# Substitutions at an antibody interface with the JetD C-terminal domain

The surface this antibody covers is a helical face bordered by loops and short strands, where leucines and alanine lie among arginines and glutamines. It belongs to a Wadjet protein JetD C-terminal domain-containing protein from Corynebacterium, and the sequence may represent only one domain.

Target sequence: MSCTPTERHITYWGDLDAAGFAILNAVRAHFPHTTSLLMDTATVTEFQHLAVPDPGDGSAALTHLSTEEQRAYRLLFTACRLRIEQERIPFAHVNAVIHATLAAA

Starting antibody Fv: VH: QVQLVQSGAEVKKPGSSVKVSCKASGYDFEDFLIHWVRQAPGQGLEWMGWIDPMFDVTQYNEKFKGRVTITADKSTSTAYMELSSLRSEDTAVYYCARSQGYIDYWGQGTTVTVSS VL: DIQMTQSPSSLSASVGDRVTITCKASQNISDYLAWYQQKPGKAPKSLISSASTLQSGVPSRFSGSGSGTDFTLTISSLQPEDFATYFCQQNFGLTRTFGQGTKVEIK

In silico complex, binder last:
């Protein structure tokens, strides 16, 4: 089985914060087919009650984010400078999204 | 120099709609949020919502959800607020305001009077 | 929703007085709190961001303090141009909430 790094598919799920989006950006720069899990505006909006201050620097240009990921990143840093830790998202919600994603494939 | 110039005063009947404009100048329009804030006569300030013009992402005060629509036209650097199903208690001065974390510049205000 | 409660609702003071206005949030908002000044018939003007950061052109007699839930705006020596209504505003999260305002009147 032969696979170059640029052909590898990665699903990334990180904290909704400056560091998490920076990691996603760096991973996708190396692995262009990377997708993110629960790093979108819908997740930010639904779970904003779990947000806490983010001391991170949200000014970086993250050119390897998708448009939807850029919307979520900007929502967190232009509007509020907040973060949502991935482990605070309810387990049932994560499982439902993973199940729905697999069913659509 | 940052400027937010709003459209002129409006007199409206109950049940109608009003659309207020806010033309921005002196900065890169896409880099900042635009908020809409209203103030009824003799009352305090009430936040209505904001728009991020870069991606057309909005957030609304739940009190106005379903009646307020905030939009932006990047080509003219203009934000709009439309309030539908007007009632007499919607009589107020409506302000647009720019923010990046906190509001730093305000429009001059637009008086909307709702009367039969 | 985050509730913001200002006190007092109004106060009377003389030129030269020290004036203190408080603002209380219904939950921890860190330092995500701003203060605004509004004179009759005018748009509000930004005074303080991040609870304590004085905005450009604002006289040094204005100061802000607090973090978490309890915040204070202080005018160390009231001047004639300071008679106005003052509002706090939380900017924690996706929504915004103003306090109800504090009217500072001449005695």
């Amino acid at each position: 089985m032969s696979c170059t790094p640029t052909e590898r598919h990665i699903t990334y799920w990180g904290d909704l914060d400056a560091a998490g989006f920076a990691i996603l950006n760096a991973v996708r720069a190396h692995f262009p087919h990377t997708t993110s899990l629960l790093m979108d505006t819908a997740t930010v909006t639904e779970f904003q009650h779990l947000a806490v201050p983010d001391p991170g620097d949200g000014s970086a240009a993250l050119t390897h984010l998708s448009t939807e990921e850029q919307r979520a990143y900007r929502l967190l840093f232009t509007a509020c400078r907040l973060r949502i830790e991935q482990e605070r998202i309810p387990f049932a919600h994560v499982n439902a999204v993973i199940h729905a994603t697999l069913a659509a494939a | 120099q940052v400027q937010l110039v709003q459209s002129g005063a409006e007199v409206k009947k109950p049940g109608s709609s009003v659309k207020v404009s806010c033309k921005a100048s002196g900065y890169d329009f896409e880099d900042f949020l635009i908020h809409w804030v209203r103030q009824a006569p003799g009352q305090g300030l009430e936040w209505m919502g904001w728009i991020d013009p870069m991606f057309d992402v909005t957030q609304y005060n739940e009190k106005f959800k379903g009646r307020v629509t905030i939009t932006a036209d990047k080509s003219t650097s203009t934000a709009y607020m439309e309030l539908s199903s007007l009632r007499s208690e919607d009589t107020a001065v409506y302000y647009c305001a720019r923010s990046q974390g906190y509001i730093d510049y305000w429009g001059q205000g637009t008086t909307v009077t709702v009367s039969s | 929703d985050i509730q913001m409660t200002q006190s007092p609702s109004s106060l009377s003071a003389s030129v030269g007085d020290r004036v203190t206005i408080t603002c209380k949030a219904s939950q921890n908002i860190s330092d995500y709190l701003a203060w605004y000044q509004q004179k009759p018939g005018k748009a509000p003007k930004s005074l303080i961001s991040s609870a304590s950061t004085l905005q450009s052109g604002v006289p040094s007699r204005f100061s802000g303090s607090g973090s978490g839930t309890d915040f204070t705006l202080t005018i160390s020596s009231l001047q004639p141009e300071d008679f106005a209504t003052y509002f706090c505003q939380q900017n924690f999260g996706l929504t915004r909430t103003f306090g109800q305002g504090t009217k500072v009147e001449i005695k």

Every structure and verdict here comes from computation, and no affinity has been measured. Antibody residues carry H: for the heavy chain or L: for the light chain, while target residues have no prefix. Numbering is sequential along each chain. Each candidate is built from and compared with the current lead, initially the starting design.

## 1. H:Glu30, H:Gly101 and L:Leu94

This candidate has proline in place of both H:Glu30 and H:Gly101, and isoleucine in place of L:Leu94. H:Glu30, in CDR-H1, makes a backbone hydrogen bond to Arg74. H:Gly101, in CDR-H3, only grazes Thr78, and L:Leu94, in CDR-L3, rests against Gln48 and Leu75.

The combination is predicted to bind better and becomes the current lead. H:Pro30 keeps the hydrogen bond, H:Pro101 meets Arg81, and L:Ile94 adds Cys80. Elsewhere, H:Phe55 gains a backbone hydrogen bond to Arg71, and H:Val57 and H:Gln59 reach Leu75. Stiffer loops and fuller packing may both help, but no single substitution can take the credit.

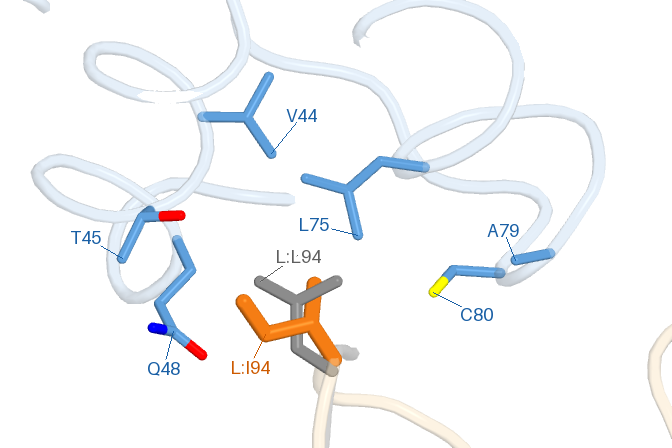
Isoleucine in place of L:Leu94 near Gln48, Leu75 and Cys80, with the old side chain gray, the new one orange and target residues blue. The close-ups each come from a single predicted structure, whose polar contacts are dashed; the text goes by what most predictions agree on, which may be fewer bonds.

## 2. H:Asp52, H:Phe55 and L:Ile94

Here the antibody has isoleucine in place of H:Asp52 and glutamine in place of both H:Phe55 and L:Ile94. In CDR-H2, the aspartate forms a salt bridge with Arg74, and the phenylalanine lies over Gln70, Arg71 and Arg74. L:Ile94 touches Gln48, Leu75 and Cys80.

Predicted affinity is much lower, and the calculation cannot place the antibody reliably. A charge pair and hydrophobic bulk are removed together, so their effects cannot be separated.

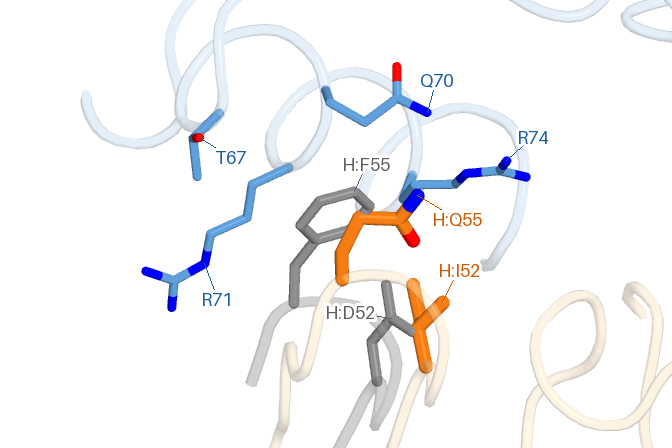
Isoleucine in place of H:Asp52 and glutamine in place of H:Phe55, beside Gln70, Arg71 and Arg74.

## 3. H:Tyr102

The substitution is glutamate in place of H:Tyr102, a CDR-H3 residue with no lasting target contact.

It is predicted to be harmless but brings no gain, so the lead is unchanged. H:Glu102 pairs with Arg81 and H:Pro101 reaches Ala79, while H:Val57 and H:Gln59 leave Leu75. The new salt bridge may merely offset the lost packing.

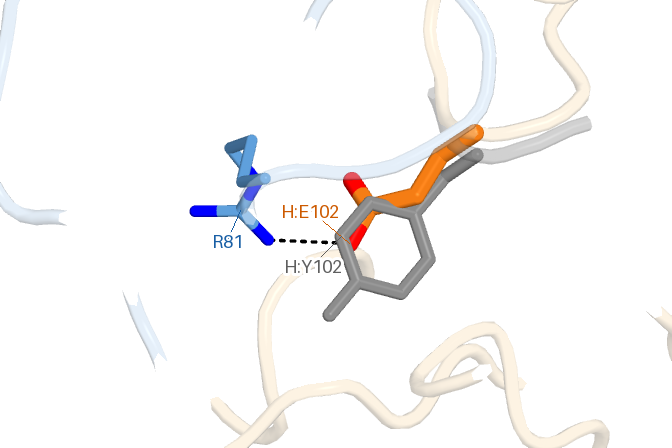
Glutamate in place of H:Tyr102, with Arg81.

## 4. L:Phe92

Threonine goes in place of L:Phe92, whose ring in CDR-L3 sits against Pro53 and Leu82.

The calculation strongly disfavors this candidate and finds no dependable binding geometry. Threonine is probably too short and polar to cover these nonpolar side chains.

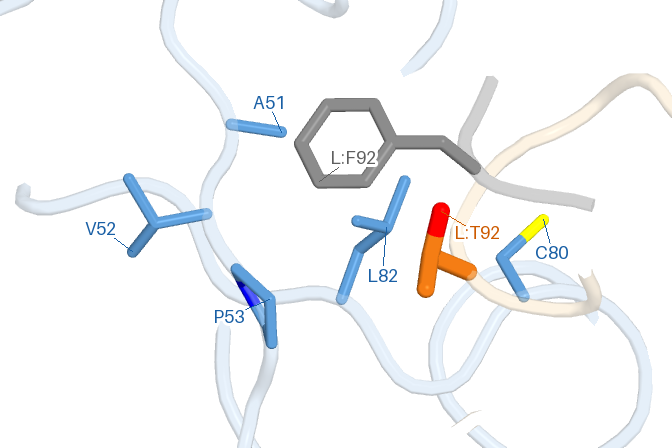
Threonine in place of L:Phe92, near Pro53 and Leu82.

## 5. H:Phe55

This candidate carries isoleucine in place of H:Phe55, which covers Gln70, Arg71 and Arg74 and makes a backbone hydrogen bond to Arg71.

It is expected to be a weaker binder. H:Ile55 still touches both arginines but loses Gln70 and the hydrogen bond, and H:Val57 slips off Leu75. A flat ring seems to cover these long side chains better than a branched aliphatic group does.

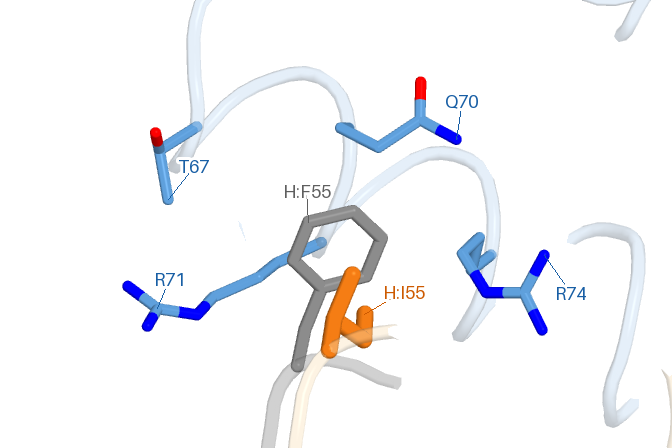
Isoleucine in place of H:Phe55, alongside Gln70, Arg71 and Arg74.

## 6. H:Asp52, H:Met54 and L:Phe92

The substitutions are asparagine in place of H:Asp52, phenylalanine in place of H:Met54, and lysine in place of L:Phe92. Both heavy-chain residues contact Arg74, the aspartate through a salt bridge, while L:Phe92 covers Pro53 and Leu82.

The candidate is predicted to bind far worse, and its placement is uncertain. Neutralizing the acid and putting a charge on a nonpolar patch are both plausible causes.

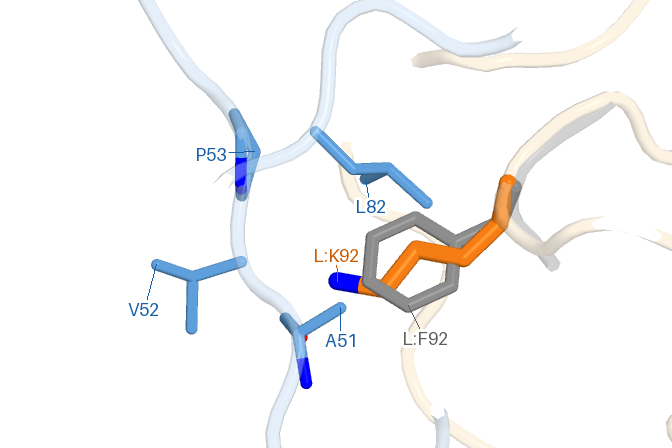
Lysine in place of L:Phe92 near Pro53 and Leu82, overlaid on the lead's pose.

## 7. H:Asp52

Next comes tryptophan in place of H:Asp52, the salt-bridge partner of Arg74.

This is predicted to be very harmful, and no trustworthy complex emerges. Tryptophan removes the negative charge and adds considerable bulk, either of which could disrupt the fit around Arg74.

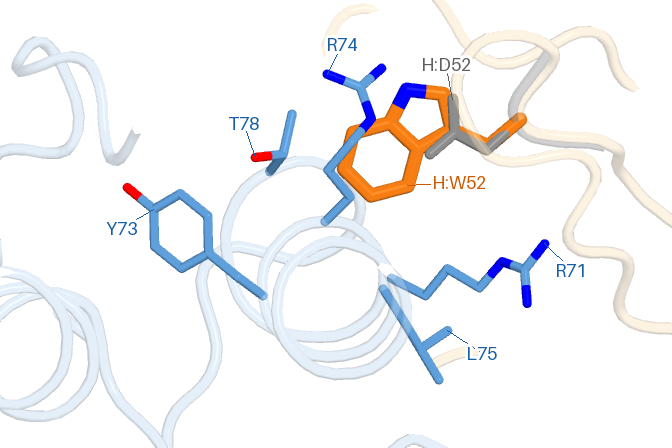
Tryptophan in place of H:Asp52 near Arg74, Leu75 and Thr78, overlaid on the lead's pose.

## 8. H:Val57, L:Tyr32 and L:Phe92

This candidate combines isoleucine in place of H:Val57, phenylalanine in place of L:Tyr32, and leucine in place of L:Phe92. The CDR-H2 valine touches Arg71 and Leu75. The CDR-L1 tyrosine contacts Pro53, Arg81 and Leu82 and hydrogen-bonds to the Arg81 backbone. L:Phe92 shares Pro53 and Leu82.

Predicted affinity is lower. L:Leu92 keeps its partners, but H:Ile57 loses Leu75, and L:Phe32 loses Leu82 and the hydrogen bond. H:Asp52 packing on Arg74 and the H:Phe55 hydrogen bond also disappear. These conservative changes seem to loosen both chains' contacts, though their individual costs are unknown.

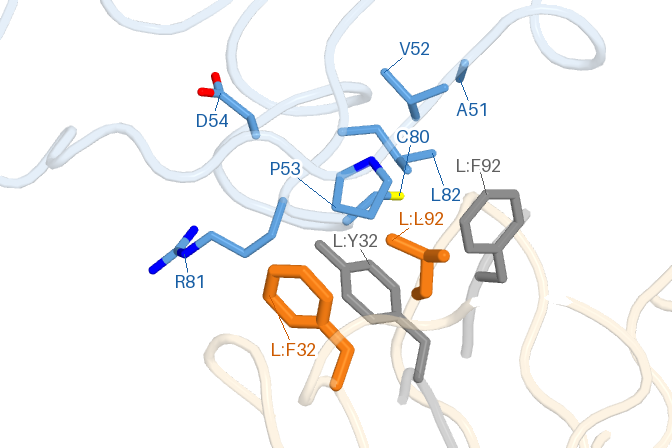
Phenylalanine in place of L:Tyr32 and leucine in place of L:Phe92, near Pro53, Arg81 and Leu82.

## 9. L:Ile94

Tyrosine goes in place of L:Ile94, which lies against Gln48, Leu75 and Cys80.

The result is expected to be a stronger binder and becomes the current lead. L:Tyr94 contacts Val44, Gln48, Leu76, Cys80 and Leu82 and hydrogen-bonds to the Val44 backbone. H:Gln100 also meets Thr78, while H:Asp52 loses packing on Arg74 but keeps its salt bridge. The longer side chain likely fills a mostly nonpolar recess, with its hydroxyl finding a partner at the far end.

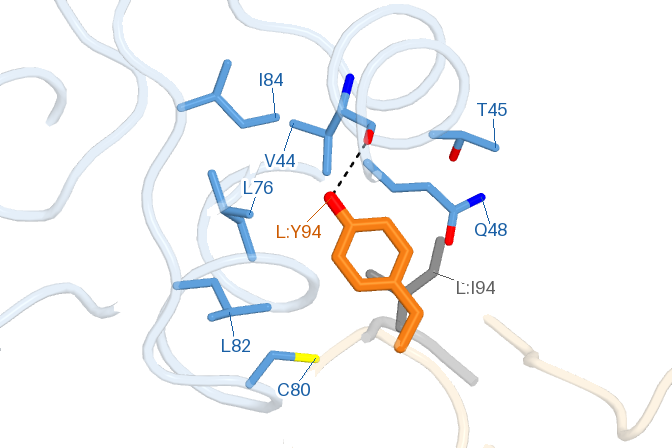
Tyrosine in place of L:Ile94, among Val44, Gln48, Leu76, Cys80 and Leu82.

## 10. L:Tyr94

Here the antibody has alanine in place of L:Tyr94, which spans the recess and bonds to the Val44 backbone.

Predicted affinity is far lower. L:Ala94 only brushes Gln48 and Cys80, presumably leaving most of the recess empty.

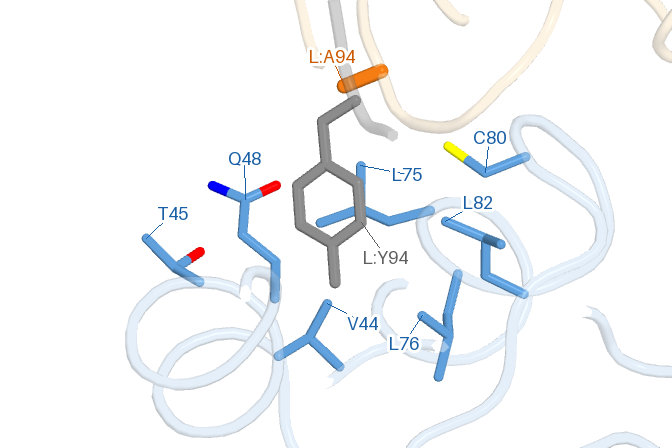
Alanine in place of L:Tyr94, with Val44, Gln48, Leu76 and Cys80.

## 11. L:Tyr32

The substitution is histidine in place of L:Tyr32, which touches Pro53 and Arg81 and hydrogen-bonds to the Arg81 backbone.

It is heavily disfavored by the calculation. L:His32 keeps both packing partners but lacks the hydrogen bond, as phenylalanine did in candidate 8. This suggests that the reach of the tyrosine hydroxyl matters.

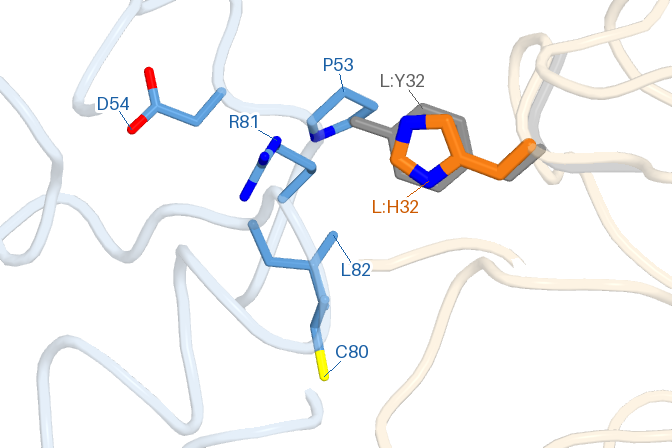
Histidine in place of L:Tyr32, beside Pro53 and Arg81.

## 12. L:Phe92

This candidate has asparagine in place of L:Phe92, the ring covering Pro53 and Leu82.

It is predicted to bind much worse, with no convincing docked arrangement. Candidates with threonine or lysine here also lacked one, whereas the leucine candidate kept its contacts, so the patch appears to need a sizeable hydrophobic side chain.

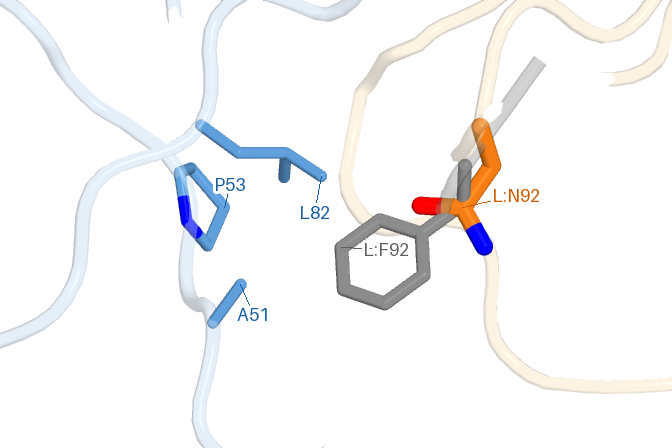
Asparagine in place of L:Phe92, near Ala51, Pro53 and Leu82.

## 13. H:Asp52

Glutamate goes in place of H:Asp52, whose contact in the current lead is the salt bridge to Arg74.

The substitution is predicted to be helpful, and this candidate becomes the current lead. H:Glu52 retains the bridge and also packs against Arg74. H:Pro30 loses its hydrogen bond to that arginine, and H:Phe55 loses packing on Thr67 and Arg71. The extra methylene may let the acid meet Arg74 more comfortably, outweighing those losses.

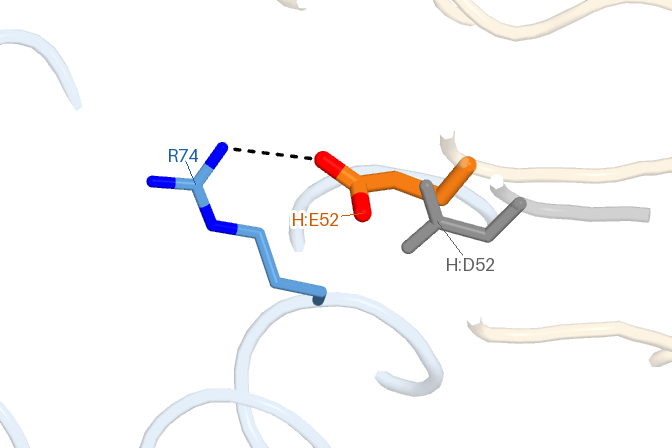
Glutamate in place of H:Asp52, with Arg74.

## 14. H:Val57

Next is aspartate in place of H:Val57, which rests on Arg71 and Leu75.

This candidate is expected to be a much weaker binder. H:Asp57 keeps both contacts and adds a salt bridge to Arg71. H:Pro30, H:Phe55 and H:Gln100 gain contacts, but the H:Phe55 and L:Tyr94 hydrogen bonds disappear, as does H:Gln59 packing on Leu75. Burying a carboxylate beside leucine may cost more than the bridge returns.

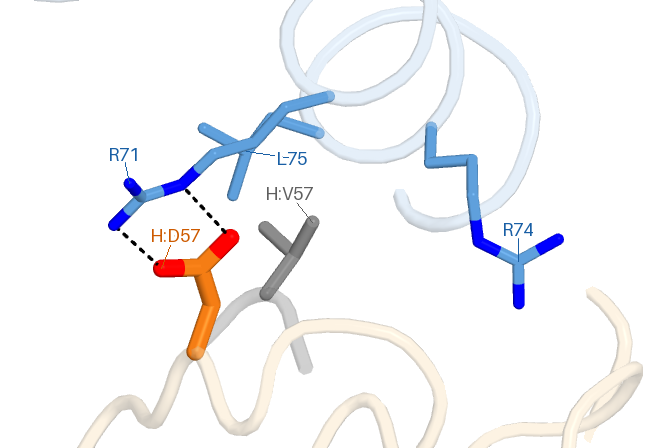
Aspartate in place of H:Val57, near Arg71 and Leu75.

## 15. H:Leu33, H:Glu52 and H:Tyr102

The substitutions are phenylalanine in place of H:Leu33, aspartate in place of H:Glu52, and glutamate in place of H:Tyr102. The CDR-H1 leucine touches Ala79, H:Glu52 packs and pairs with Arg74, and H:Tyr102 has no consistent partner.

Together they are predicted to be very harmful. H:Phe33 contacts Arg74, Thr78 and Ala79, H:Asp52 keeps only the salt bridge, and H:Glu102 pairs with Arg81. Backbone hydrogen bonds form to Arg74, but H:Phe55 loses its bond to Arg71, and H:Val57 and H:Gln59 leave Leu75. Undoing candidate 13 probably contributes, though the causes are entangled.

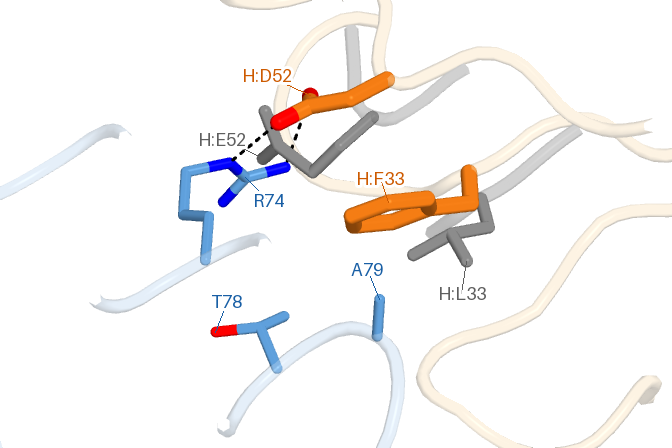
Phenylalanine in place of H:Leu33 and aspartate in place of H:Glu52, with Arg74, Thr78 and Ala79.

## 16. H:Met54

This candidate carries glutamate in place of H:Met54, which leans on Arg74 from CDR-H2.

Predicted affinity is about the same, and the lead stays. H:Glu54 packs on Arg74 without forming a salt bridge, so it may simply supply similar contact surface.

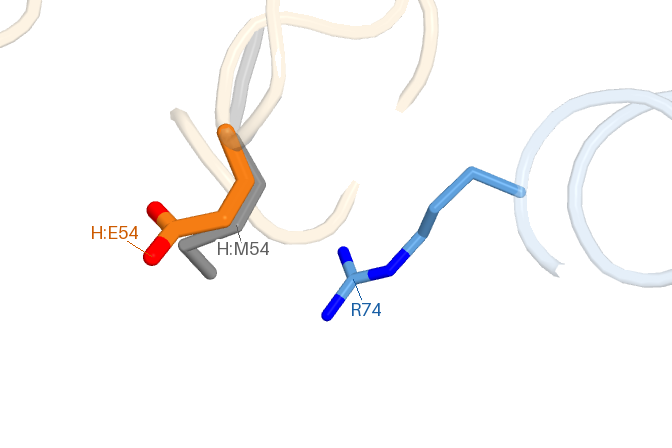
Glutamate in place of H:Met54, next to Arg74.

## 17. L:Tyr94

Proline goes in place of L:Tyr94, which now contacts Val44, Gln48, Leu75, Leu76 and Leu82 and bonds to the Val44 backbone.

The calculation disfavors it. L:Pro94 retains only Gln48, although L:Tyr32 picks up Leu82. Like alanine, proline seems too short to fill the recess.

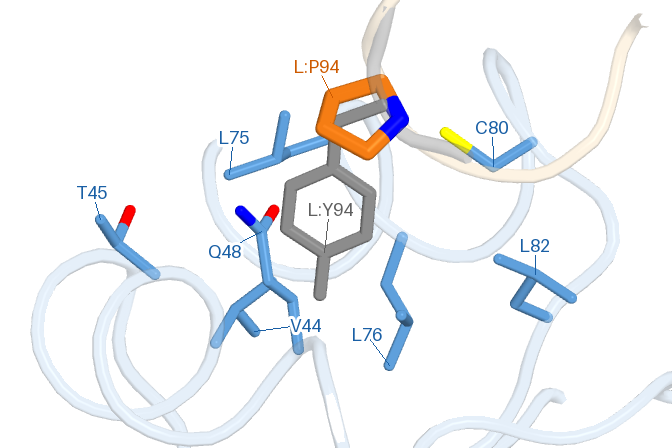
Proline in place of L:Tyr94, with Val44, Gln48, Leu75 and Leu76.

## 18. H:Leu33

Here phenylalanine in place of H:Leu33, the neighbor of Ala79, is the only substitution.

The candidate is predicted to bind worse. H:Phe33 keeps Ala79 and adds Thr78, while H:Met54 loses Arg74. Crowding by the ring is possible, but the contacts do not clearly explain the result.

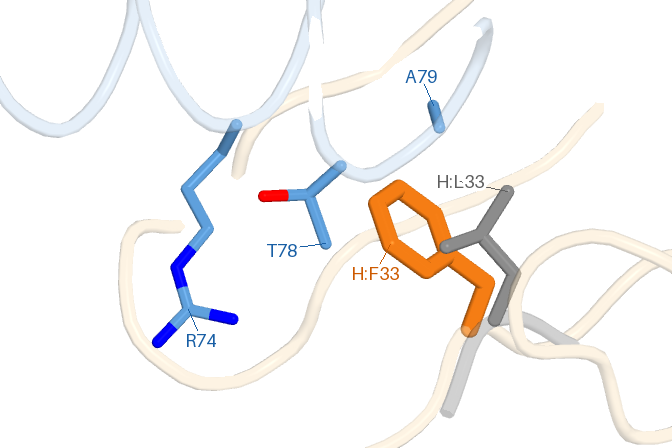
Phenylalanine in place of H:Leu33, near Arg74, Thr78 and Ala79.

## What this target wants from a binder

The best design is candidate 13, which carries H:Pro30, H:Glu52, H:Pro101 and L:Tyr94. It is predicted to bind far better than the starting design, and its interface is modelled with confidence.

Final antibody Fv: VH: QVQLVQSGAEVKKPGSSVKVSCKASGYDFPDFLIHWVRQAPGQGLEWMGWIEPMFDVTQYNEKFKGRVTITADKSTSTAYMELSSLRSEDTAVYYCARSQPYIDYWGQGTTVTVSS VL: DIQMTQSPSSLSASVGDRVTITCKASQNISDYLAWYQQKPGKAPKSLISSASTLQSGVPSRFSGSGSGTDFTLTISSLQPEDFATYFCQQNFGYTRTFGQGTKVEIK

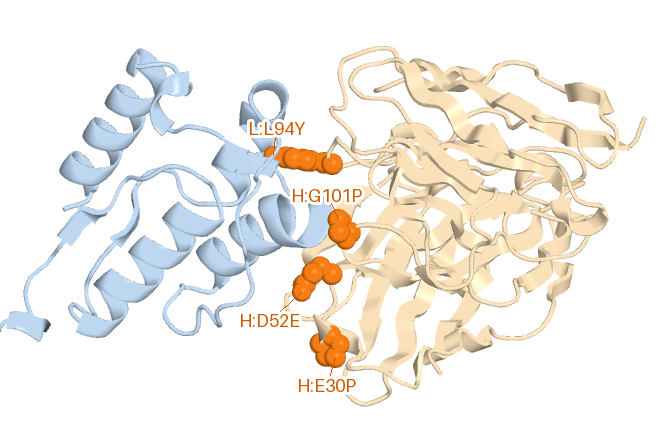
The whole final complex, with the target pale blue, the antibody pale orange and side chains that differ from the start as orange spheres.

On the light chain, the predictions favor tyrosine at L:94 to fill the recess and bond to the Val44 backbone. They also favor tyrosine at L:32 for the Arg81 backbone, and a large hydrophobic residue, best phenylalanine among those tried, at L:92 over Pro53 and Leu82.

On the heavy chain, they favor an acid at H:52 facing Arg74, with glutamate ahead of aspartate. Phenylalanine is preferred at H:55, valine at H:57 beside Leu75, and leucine at H:33 against Ala79. H:54 and H:102 each tolerate glutamate. The two prolines were tested only as part of a combination. H:Trp50, on Leu75 and Ala79, and L:Arg96, bonded to the Ala79 backbone, contribute contacts but were never varied.

The predictions argue against short side chains at L:94, polar ones at L:92, losing the L:32 hydroxyl or the H:52 charge, and adding a ring at H:33. Nearby arginines are not reason enough to add acids, since new salt bridges to Arg71 and Arg81 bring no predicted gain and come with lost packing on Leu75.